Target, the bacterial polyketide biosynthesis acyl carrier protein AcpK: MTVDDIRSLIEQAVRQVVPGIGERRIDASDSLEALGADSMDRADIVMDVLAGMQLRVPLVETFGPRDIGELATRLHALSGQSAQRRG

Starting antibody Fv, heavy and light variable domains: VH: QVQLQQSGAEVKKPGESLKISCEASGYDLTFLRIGWVRQMPGKGLEWMGIIYPDYSFTRYSPPFQGQVTITADRSITTAYLEWSSLKASDTAMYYCARDKGGFVFGPFAPWGQGTLVTVSS VL: DIQMTQSPDSLAVSLGERATINCESSQTLLSSYNGKNALAWYQQKPGQPPKLLISWASTRASGVPDRFSGSGSGTSFTLTISSLQAEDVAVYYCQQSKQRTITFGQGTRLEIK

Co-folded model of the target and the binder:
């Protein structure tokens, strides 16, 4: 699963979770807050994306990113770290 | 194969509290999400809310927000539906169901067998 | 919220004949995730919990007979039973999962004529 695949998952989760998002363009530089997500919405979005990635990590490890692009990069890195630790 | 076992039928009076359960068991409980669905007598299906037991995170359908409490005990893979003060209008069949959707909220499969709650004077 | 409306409310069909149940959503159910519609169909026989028949508008669940098929896209969807069997007497529900707030259609009661 590539960073672009993960960004696509994040966008789709935002559209499902954030009321009123409609057909608004979602860019990698958008923050979840700017798109109208509160902290409950963020948790929802990240849990949905983690489920779609089949990635088991604590939510606290997903904190830090300021926008969708950084979040996708972070989640991608976490998936690679999980695979290396099994190996 | 995931299996959902619900607690037994309840007969209660208005004003009483109640907590019913849905225990998940079987092969591969990874990314478990449990939804609760109400079916009033002779009526259709109403989604009440969903819980992610591993994160203890719950989302409610708007009509049920503040009307019920959905919780979970991750250690025994059990979700709960709780009322602090039952009303006669809470008389219904209550189902739990597993959300099969990986990314998107799914179809629901499997379903628990249902818990009949009867609230009458 | 996405409203789901089924038609008809009830339907009587002779054994071996075709049954058609319709479901309309107030908004498109097309998901950009996989290019499919987030629409499911359930069967509920008397005294039993609902059973998943169709996911993603047209994908039959495991163990569901071939006589059940789903079609449609966007806002209009159809469940078809090509040759009605006695065991198909049930209430049928459509369900959207395009949005977090999941909603069901009101149900269609299917009987033998």
């Amino acid at each position: 699963m590539t960073v672009d695949d993960i960004r696509s998952l994040i966008e789709q989760a935002v559209r499902q979770v954030v009321p009123g998002i409609g057909e608004r363009r979602i860019d990698a530089s958008d923050s979840l807050e700017a798109l109208g997500a509160d902290s409950m919405d963020r948790a929802d979005i990240v849990m949905d994306v983690l489920a779609g990635m089949q990635l088991r990590v604590p939510l606290v490890e997903t904190f830090g990113p300021r926008d969708i692009g950084e979040l996708a990069t972070r989640l991608h890195a976490l998936s690679g770290q999980s695979a290396q630790r099994r190996g | 194969q995931v299996q959902l076992q619900q607690s037994g039928a309840e007969v209660k009076k208005p004003g009483e509290s109640l907590k019913i359960s849905c225990e998940a068991s079987g092969y591969d409980l990874t990314f478990l999400r449990i939804g609760w669905v109400r079916q009033m007598p002779g009526k259709g299906l109403e989604w009440m809310g969903i819980i992610y037991p591993d994160y203890s995170f719950t989302r409610y359908s708007p009509p049920f927000q503040g009307q019920v409490t959905i919780t979970a005990d991750r250690s025994i893979t059990t979700a709960y539906l709780e009322w602090s003060s039952l009303k006669a209008s809470d008389t219904a069949m209550y189902y739990c169901a597993r959300d099969k959707g990986g990314f998107v909220f799914g179809p629901f499969a499997p379903w628990g067998q249902g818990t009949l709650v009867t609230v009458s004077s | 919220d996405i409203q789901m409306t089924q038609s008809p409310d009830s339907l009587a069909v002779s054994l071996g004949e075709r049954a058609t149940i319709n479901c309309e959503s107030s908004q498109t159910l097309l998901s950009s995730y996989n290019g499919k519609n987030a629409l499911a169909w359930y069967q509920q026989k008397p005294g039993q919990p609902p059973k998943l028949l169709i996911s993603w508008a047209s994908t039959r669940a495991s163990g569901v007979p071939d006589r059940f098929s789903g079609s449609g896209s966007g806002t209009s969807f159809t469940l078809t039973i090509s040759s009605l069997q006695a065991e198909d007497v049930a209430v049928y529900y459509c369900q959207q999962s395009k949005q977090r707030t999941i909603t069901f259609g009101q149900g269609t009661r299917l009987e033998i004529k």

The site was a largely helical face of AcpK, where acidic D41, D44 and D48 lay beside nonpolar M40, A43 and M47. Target Q16 stood on one flank and a loop containing R56 on the other. Antibody residues are labelled heavy or light and numbered sequentially along each chain.

All structures and binding effects here were model predictions, and experiments might show otherwise. Each mutant was compared with the reference, the best design up to that point.

## Heavy G102K

For heavy G102K, predicted binding to the target was lower. The glycine in CDR-H3 had only grazed target A51. With lysine there, the complex could not be placed reliably, so no contacts were available to explain the drop. The starting design remained the reference.

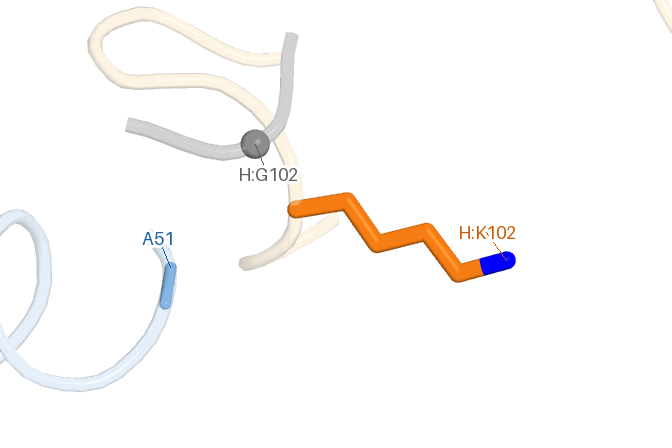
Heavy G102K beside target A51, with the old side chain in gray, the new one in orange and target residues in blue. These views use one predicted model apiece and draw its polar contacts as dashes; the description keeps to bonds found in a majority of the models.

## Light Q99R

The light Q99R mutant was predicted to bind far more avidly than the reference. In CDR-L3, a glutamine that had brushed target Q16 became an arginine that formed a salt bridge with target D41. The pose shifted, bringing heavy D54 against target R56 and heavy Y55 against target L50, while heavy F31 lost contacts. A positive charge probably suited the acidic patch, though the new pose may also have contributed. This mutant became the reference.

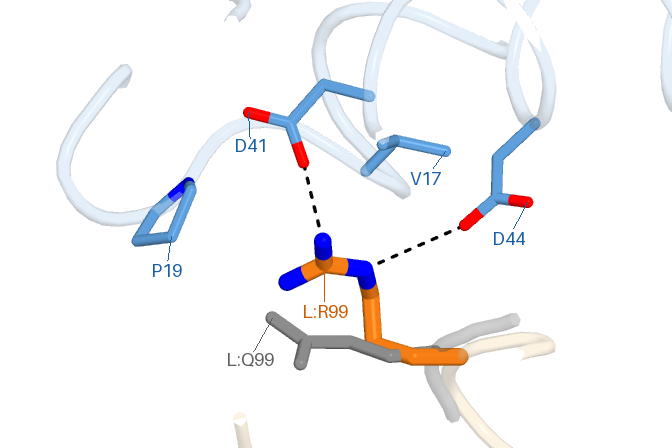
Light Q99R with target V17, P19, D41 and D44, the old binder overlaid on the new pose.

## Heavy Y55V

Looking at heavy Y55V, the computed binding verdict was unfavorable. The CDR-H2 tyrosine had rested against target M47 and L50 and made a backbone hydrogen bond with target L59. Valine instead met target L59 and F63 in a shifted pose. Its short, branched side chain probably could not cover the surface the ring had reached, and it was dropped.

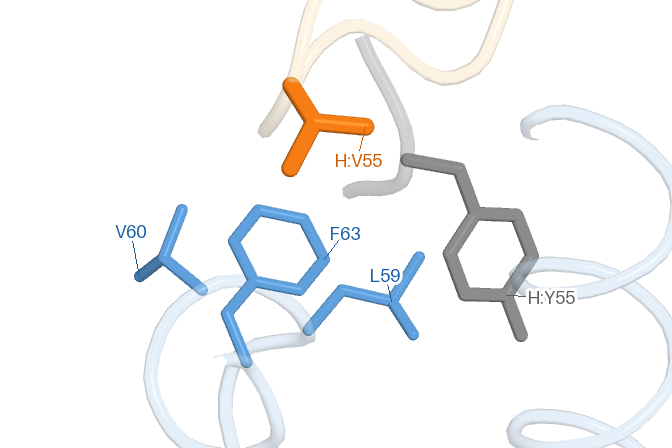
Heavy Y55V with target L59, V60 and F63, the old binder overlaid on the new pose.

## Heavy F57G

Bearing the heavy F57G substitution, the binder was predicted to bind much less strongly. This CDR-H2 ring had nestled among target A43, M47 and L59, whereas glycine only skimmed target S39 and M40. The pose moved, and heavy Y55 also left target M47 and L50. The phenylalanine, which appeared to anchor the loop on this nonpolar patch, was retained.

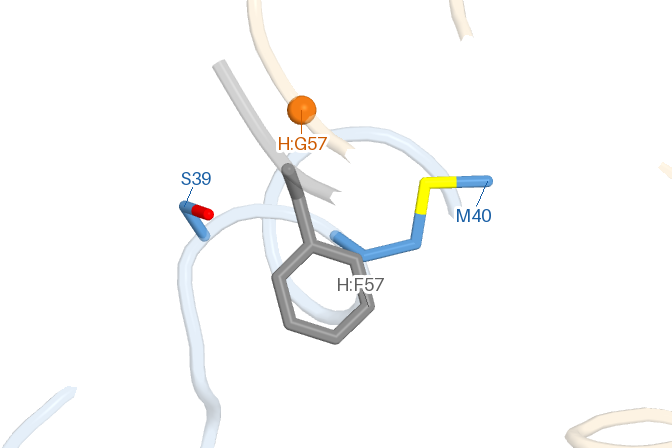
Heavy F57G with target S39 and M40, the old binder overlaid on the new pose.

## Heavy G102K with light R99 present

For heavy G102K on this background, the model expected binding to rise. Glycine had grazed target A51, and lysine made similarly faint contact with target A51 and Q54. Elsewhere, heavy F31 regained target Q54 and L55 and heavy T30 reached target R56, although light Y33 lost target D48. The reversal from the earlier attempt suggested that lysine needed the pose that came with light Q99R. The double mutant became the reference.

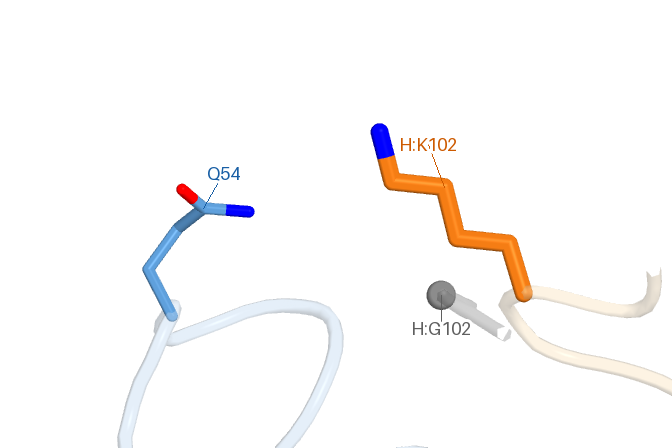
Heavy G102K with target Q54, the old binder overlaid on the new pose.

## Light A38Y

For light A38Y, modelled binding was much lower. The CDR-L1 alanine had made no consistent target contact, and the mutant gave no trustworthy pose. A bulky ring may have crowded the antibody's own loops, but that remained a guess. Alanine stayed.

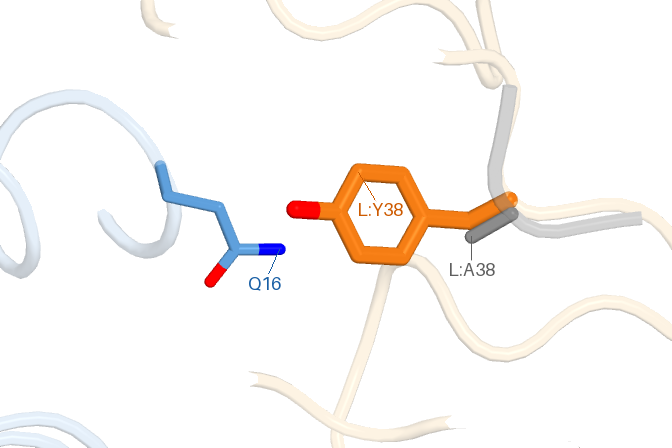
Light A38Y with target Q16, the mutant overlaid on the earlier design's pose.

## Heavy P53F

The heavy P53F mutant was expected to bind about as well as the reference. Neither proline nor phenylalanine at this CDR-H2 position engaged the target, and a few contacts lost elsewhere had little apparent cost. The reference was unchanged.

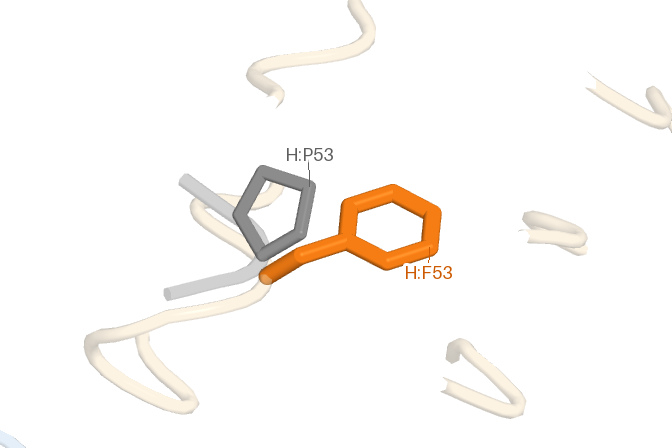
Heavy P53F, with no target residue near enough to draw.

## Heavy F105Y

Looking at heavy F105Y, the predicted binding verdict was favorable. The CDR-H3 phenylalanine had lain against target D44, but tyrosine had no persistent target contact. Meanwhile, heavy F103 exchanged target G52 for A13 and Q16, heavy F31 gained target A51, and heavy V104 lost target Q16. The benefit may have come from a resettling of the loop, since no direct contact explained it. The substitution joined the reference.

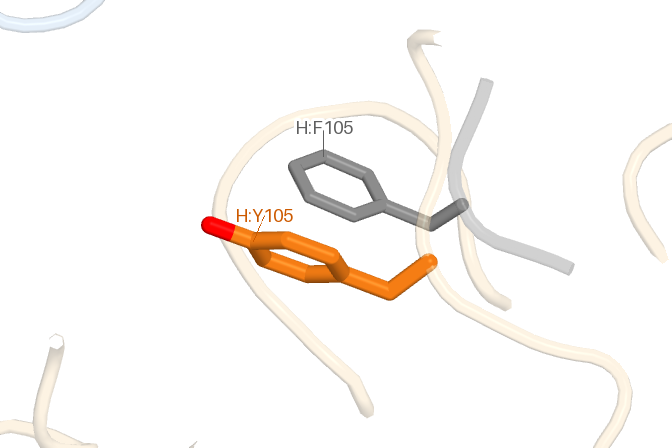
Heavy F105Y, the old binder overlaid on the new pose, with no target residue near enough to draw.

## Heavy D54S

Bearing the heavy D54S substitution, the binder was expected to bind less strongly. The CDR-H2 aspartate had formed a salt bridge with target R56. Serine still touched that arginine but could not pair with its charge, and heavy T30 lost contact with it. The missing charge was a likely cause, and aspartate was kept.

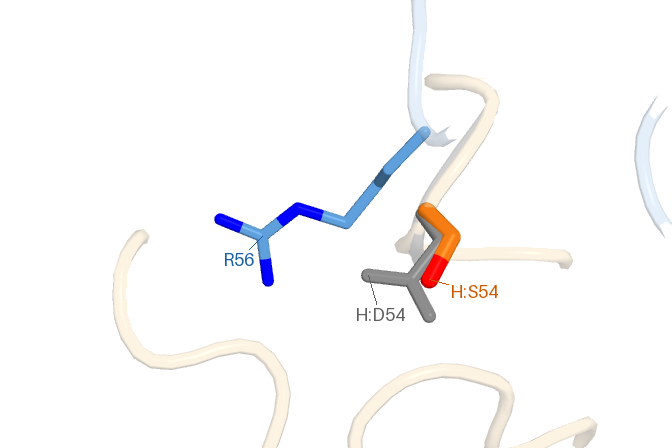
Heavy D54S with target R56.

## Heavy D54E

For heavy D54E, the model expected binding to fall sharply. Glutamate preserved the salt bridge with target R56, so charge alone was insufficient. Nearby, heavy Y55 lost its hydrogen bond to the target M47 backbone, and heavy S56 left target P58. The extra methylene may have nudged CDR-H2 out of register, although the contacts did not fully explain so large a drop. Aspartate again stayed.

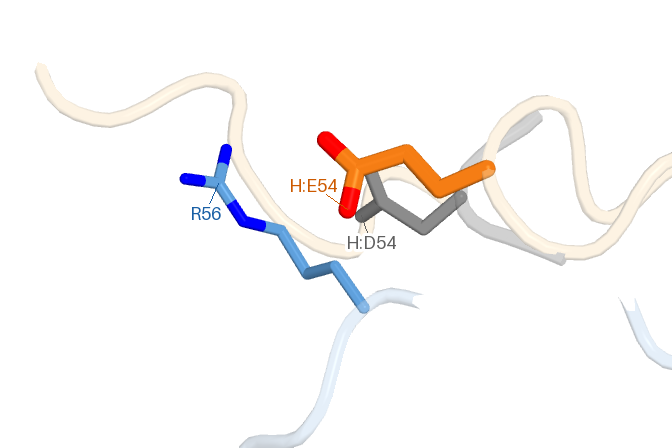
Heavy D54E with target R56.

## Heavy F57Y

For heavy F57Y, predicted binding was essentially steady. Tyrosine sat against target A43, M47 and L59, just as phenylalanine had. Taken with the glycine mutant, this suggested that the ring mattered and a hydroxyl added little. Phenylalanine remained in the reference.

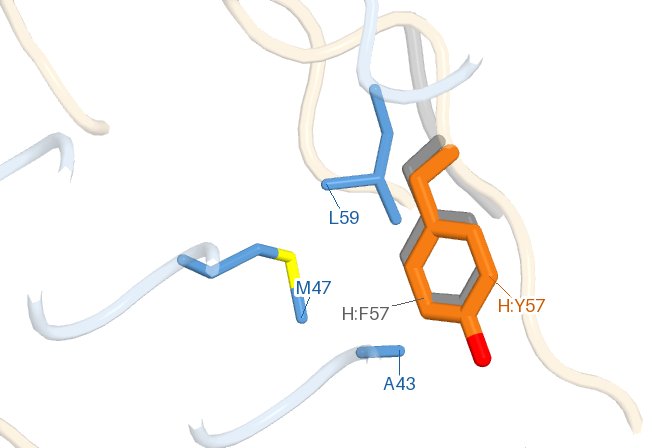
Heavy F57Y with target A43, M47 and L59.

## Heavy R59P

The heavy R59P mutant was predicted to bind far less avidly than the reference. The CDR-H2 arginine had paired with target D44, leaned on target M40 and hydrogen-bonded to its backbone. Proline did none of this, and the pose shifted. Lost charge pairing and proline's constraint on the backbone could both have contributed. The substitution was discarded.

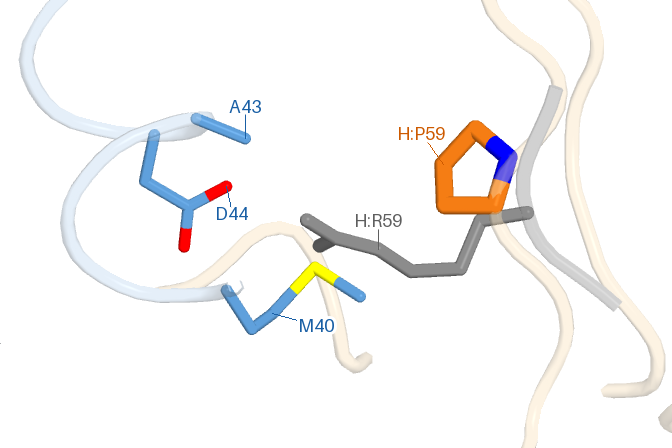
Heavy R59P with target M40, A43 and D44.

## Heavy F31S

Looking at heavy F31S, the computed binding verdict was neutral. The CDR-H1 ring had spread over target A51, Q54, L55 and R56, while serine only brushed R56. New hydrogen bonds, from heavy Y105 to target D44 and from light S31 and S32 to target Q16, may have compensated, or the ring may have contributed less than its footprint implied. The reference stood.

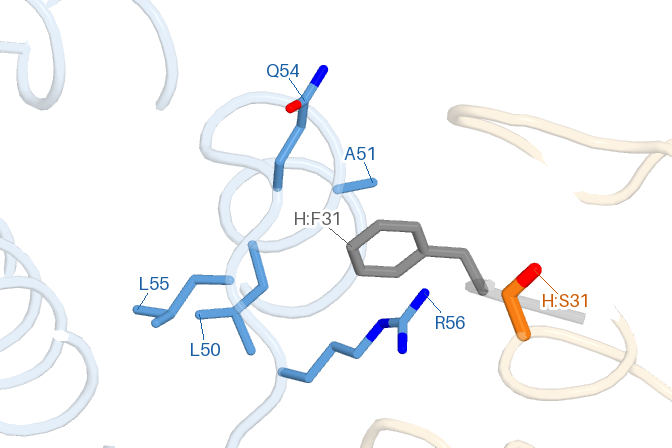
Heavy F31S with target L50, A51, Q54, L55 and R56.

## Light T101P

Bearing the light T101P substitution, the binder was modelled as binding much less strongly. Neither residue held a target contact, yet the pose changed and heavy Y55 lost its hydrogen bonds to the backbone of target M47 and A51. Proline may have distorted CDR-L3 right beside light R99 and R100. Threonine was retained.

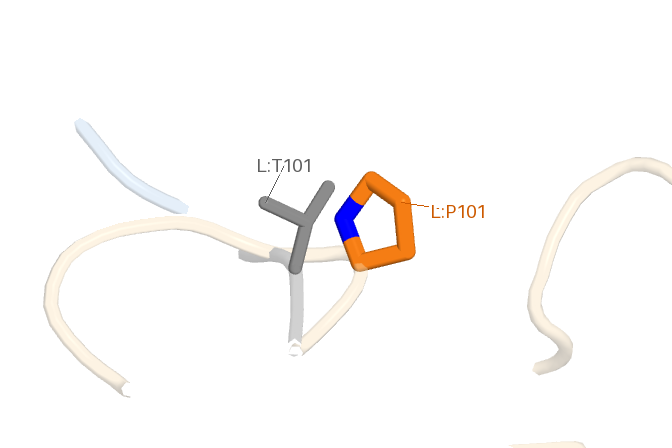
Light T101P, the old binder overlaid on the new pose, with no target residue near enough to draw.

## Light Y33G

For light Y33G, the model expected binding to hold. The CDR-L1 tyrosine had lain against target Q16, and glycine made a backbone hydrogen bond to that residue instead. Heavy F103 and light R99 lost contact with target V17. The ring seemed dispensable, but with no gain the substitution was not adopted.

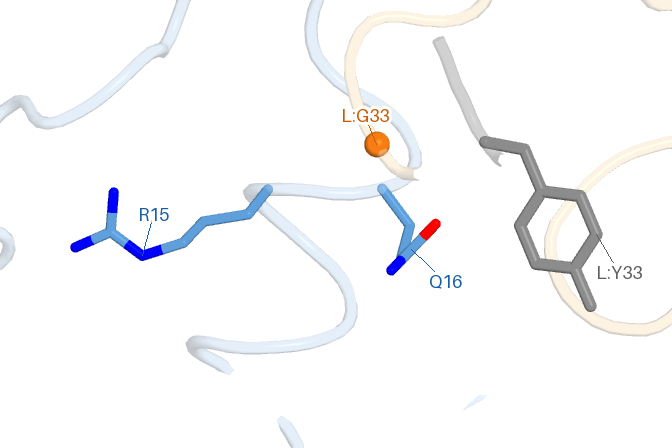
Light Y33G with target R15 and Q16.

## Light R100Y

For light R100Y, predicted binding was lower. The CDR-L3 arginine had formed salt bridges with target D38 and D41 while resting against target M40. Tyrosine kept the methionine contact but lost the charge pairing, which probably accounted for the decline. Arginine stayed.

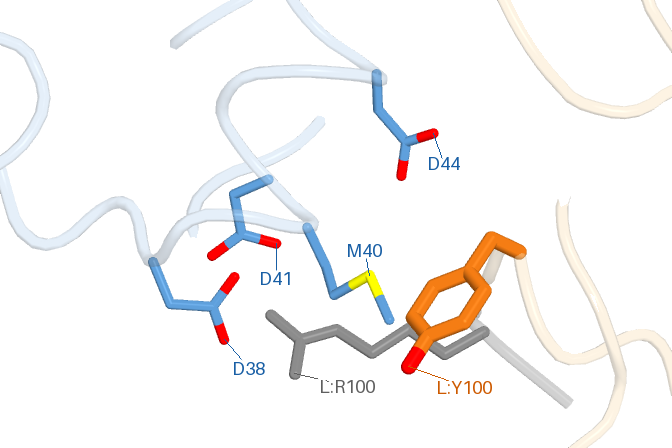
Light R100Y with target D38, M40, D41 and D44.

## Final design and target preferences

The best design carried light Q99R, heavy G102K and heavy F105Y. It was predicted to bind far better than the start, with a confidently modelled interface.

Final sequence: VH: QVQLQQSGAEVKKPGESLKISCEASGYDLTFLRIGWVRQMPGKGLEWMGIIYPDYSFTRYSPPFQGQVTITADRSITTAYLEWSSLKASDTAMYYCARDKGKFVYGPFAPWGQGTLVTVSS VL: DIQMTQSPDSLAVSLGERATINCESSQTLLSSYNGKNALAWYQQKPGQPPKLLISWASTRASGVPDRFSGSGSGTSFTLTISSLQAEDVAVYYCQQSKRRTITFGQGTRLEIK

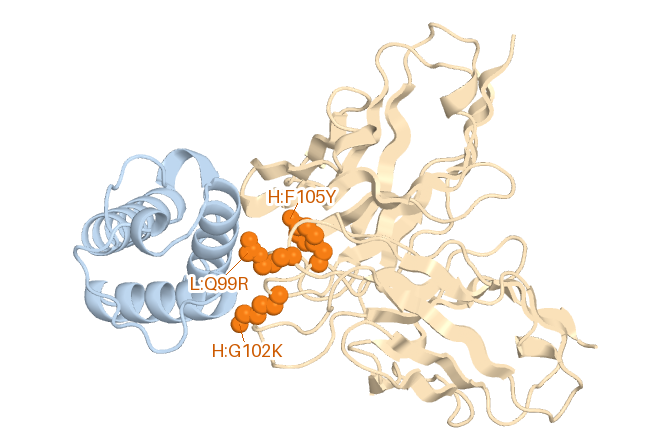
The final complex, with the target in pale blue, the binder in pale orange and side chains that differ from the start as orange spheres.

The predictions favored positive side chains facing the target's acidic patch: light R99 at D41, light R100 at D38 and D41, and heavy R59 at D44. Heavy K102 paired with target D48 in the final model, but lysine had helped only once light R99 was present.

On the nonpolar surface around target M47, they favored aromatic rings, with tyrosine at heavy 55 and either phenylalanine or tyrosine at heavy 57. Target R56 was best matched by a short acid, heavy D54. Tyrosine was preferred at heavy 105, apparently indirectly, while the rings at heavy 31 and light 33 could each be removed at little predicted cost.

The changes to avoid were shrinking heavy 55 or 57, neutralizing or lengthening heavy D54, and removing the charge at light 100. Proline at heavy 59 or light 101 and tyrosine at light 38 were also strongly disfavored, so even positions without target contacts called for care.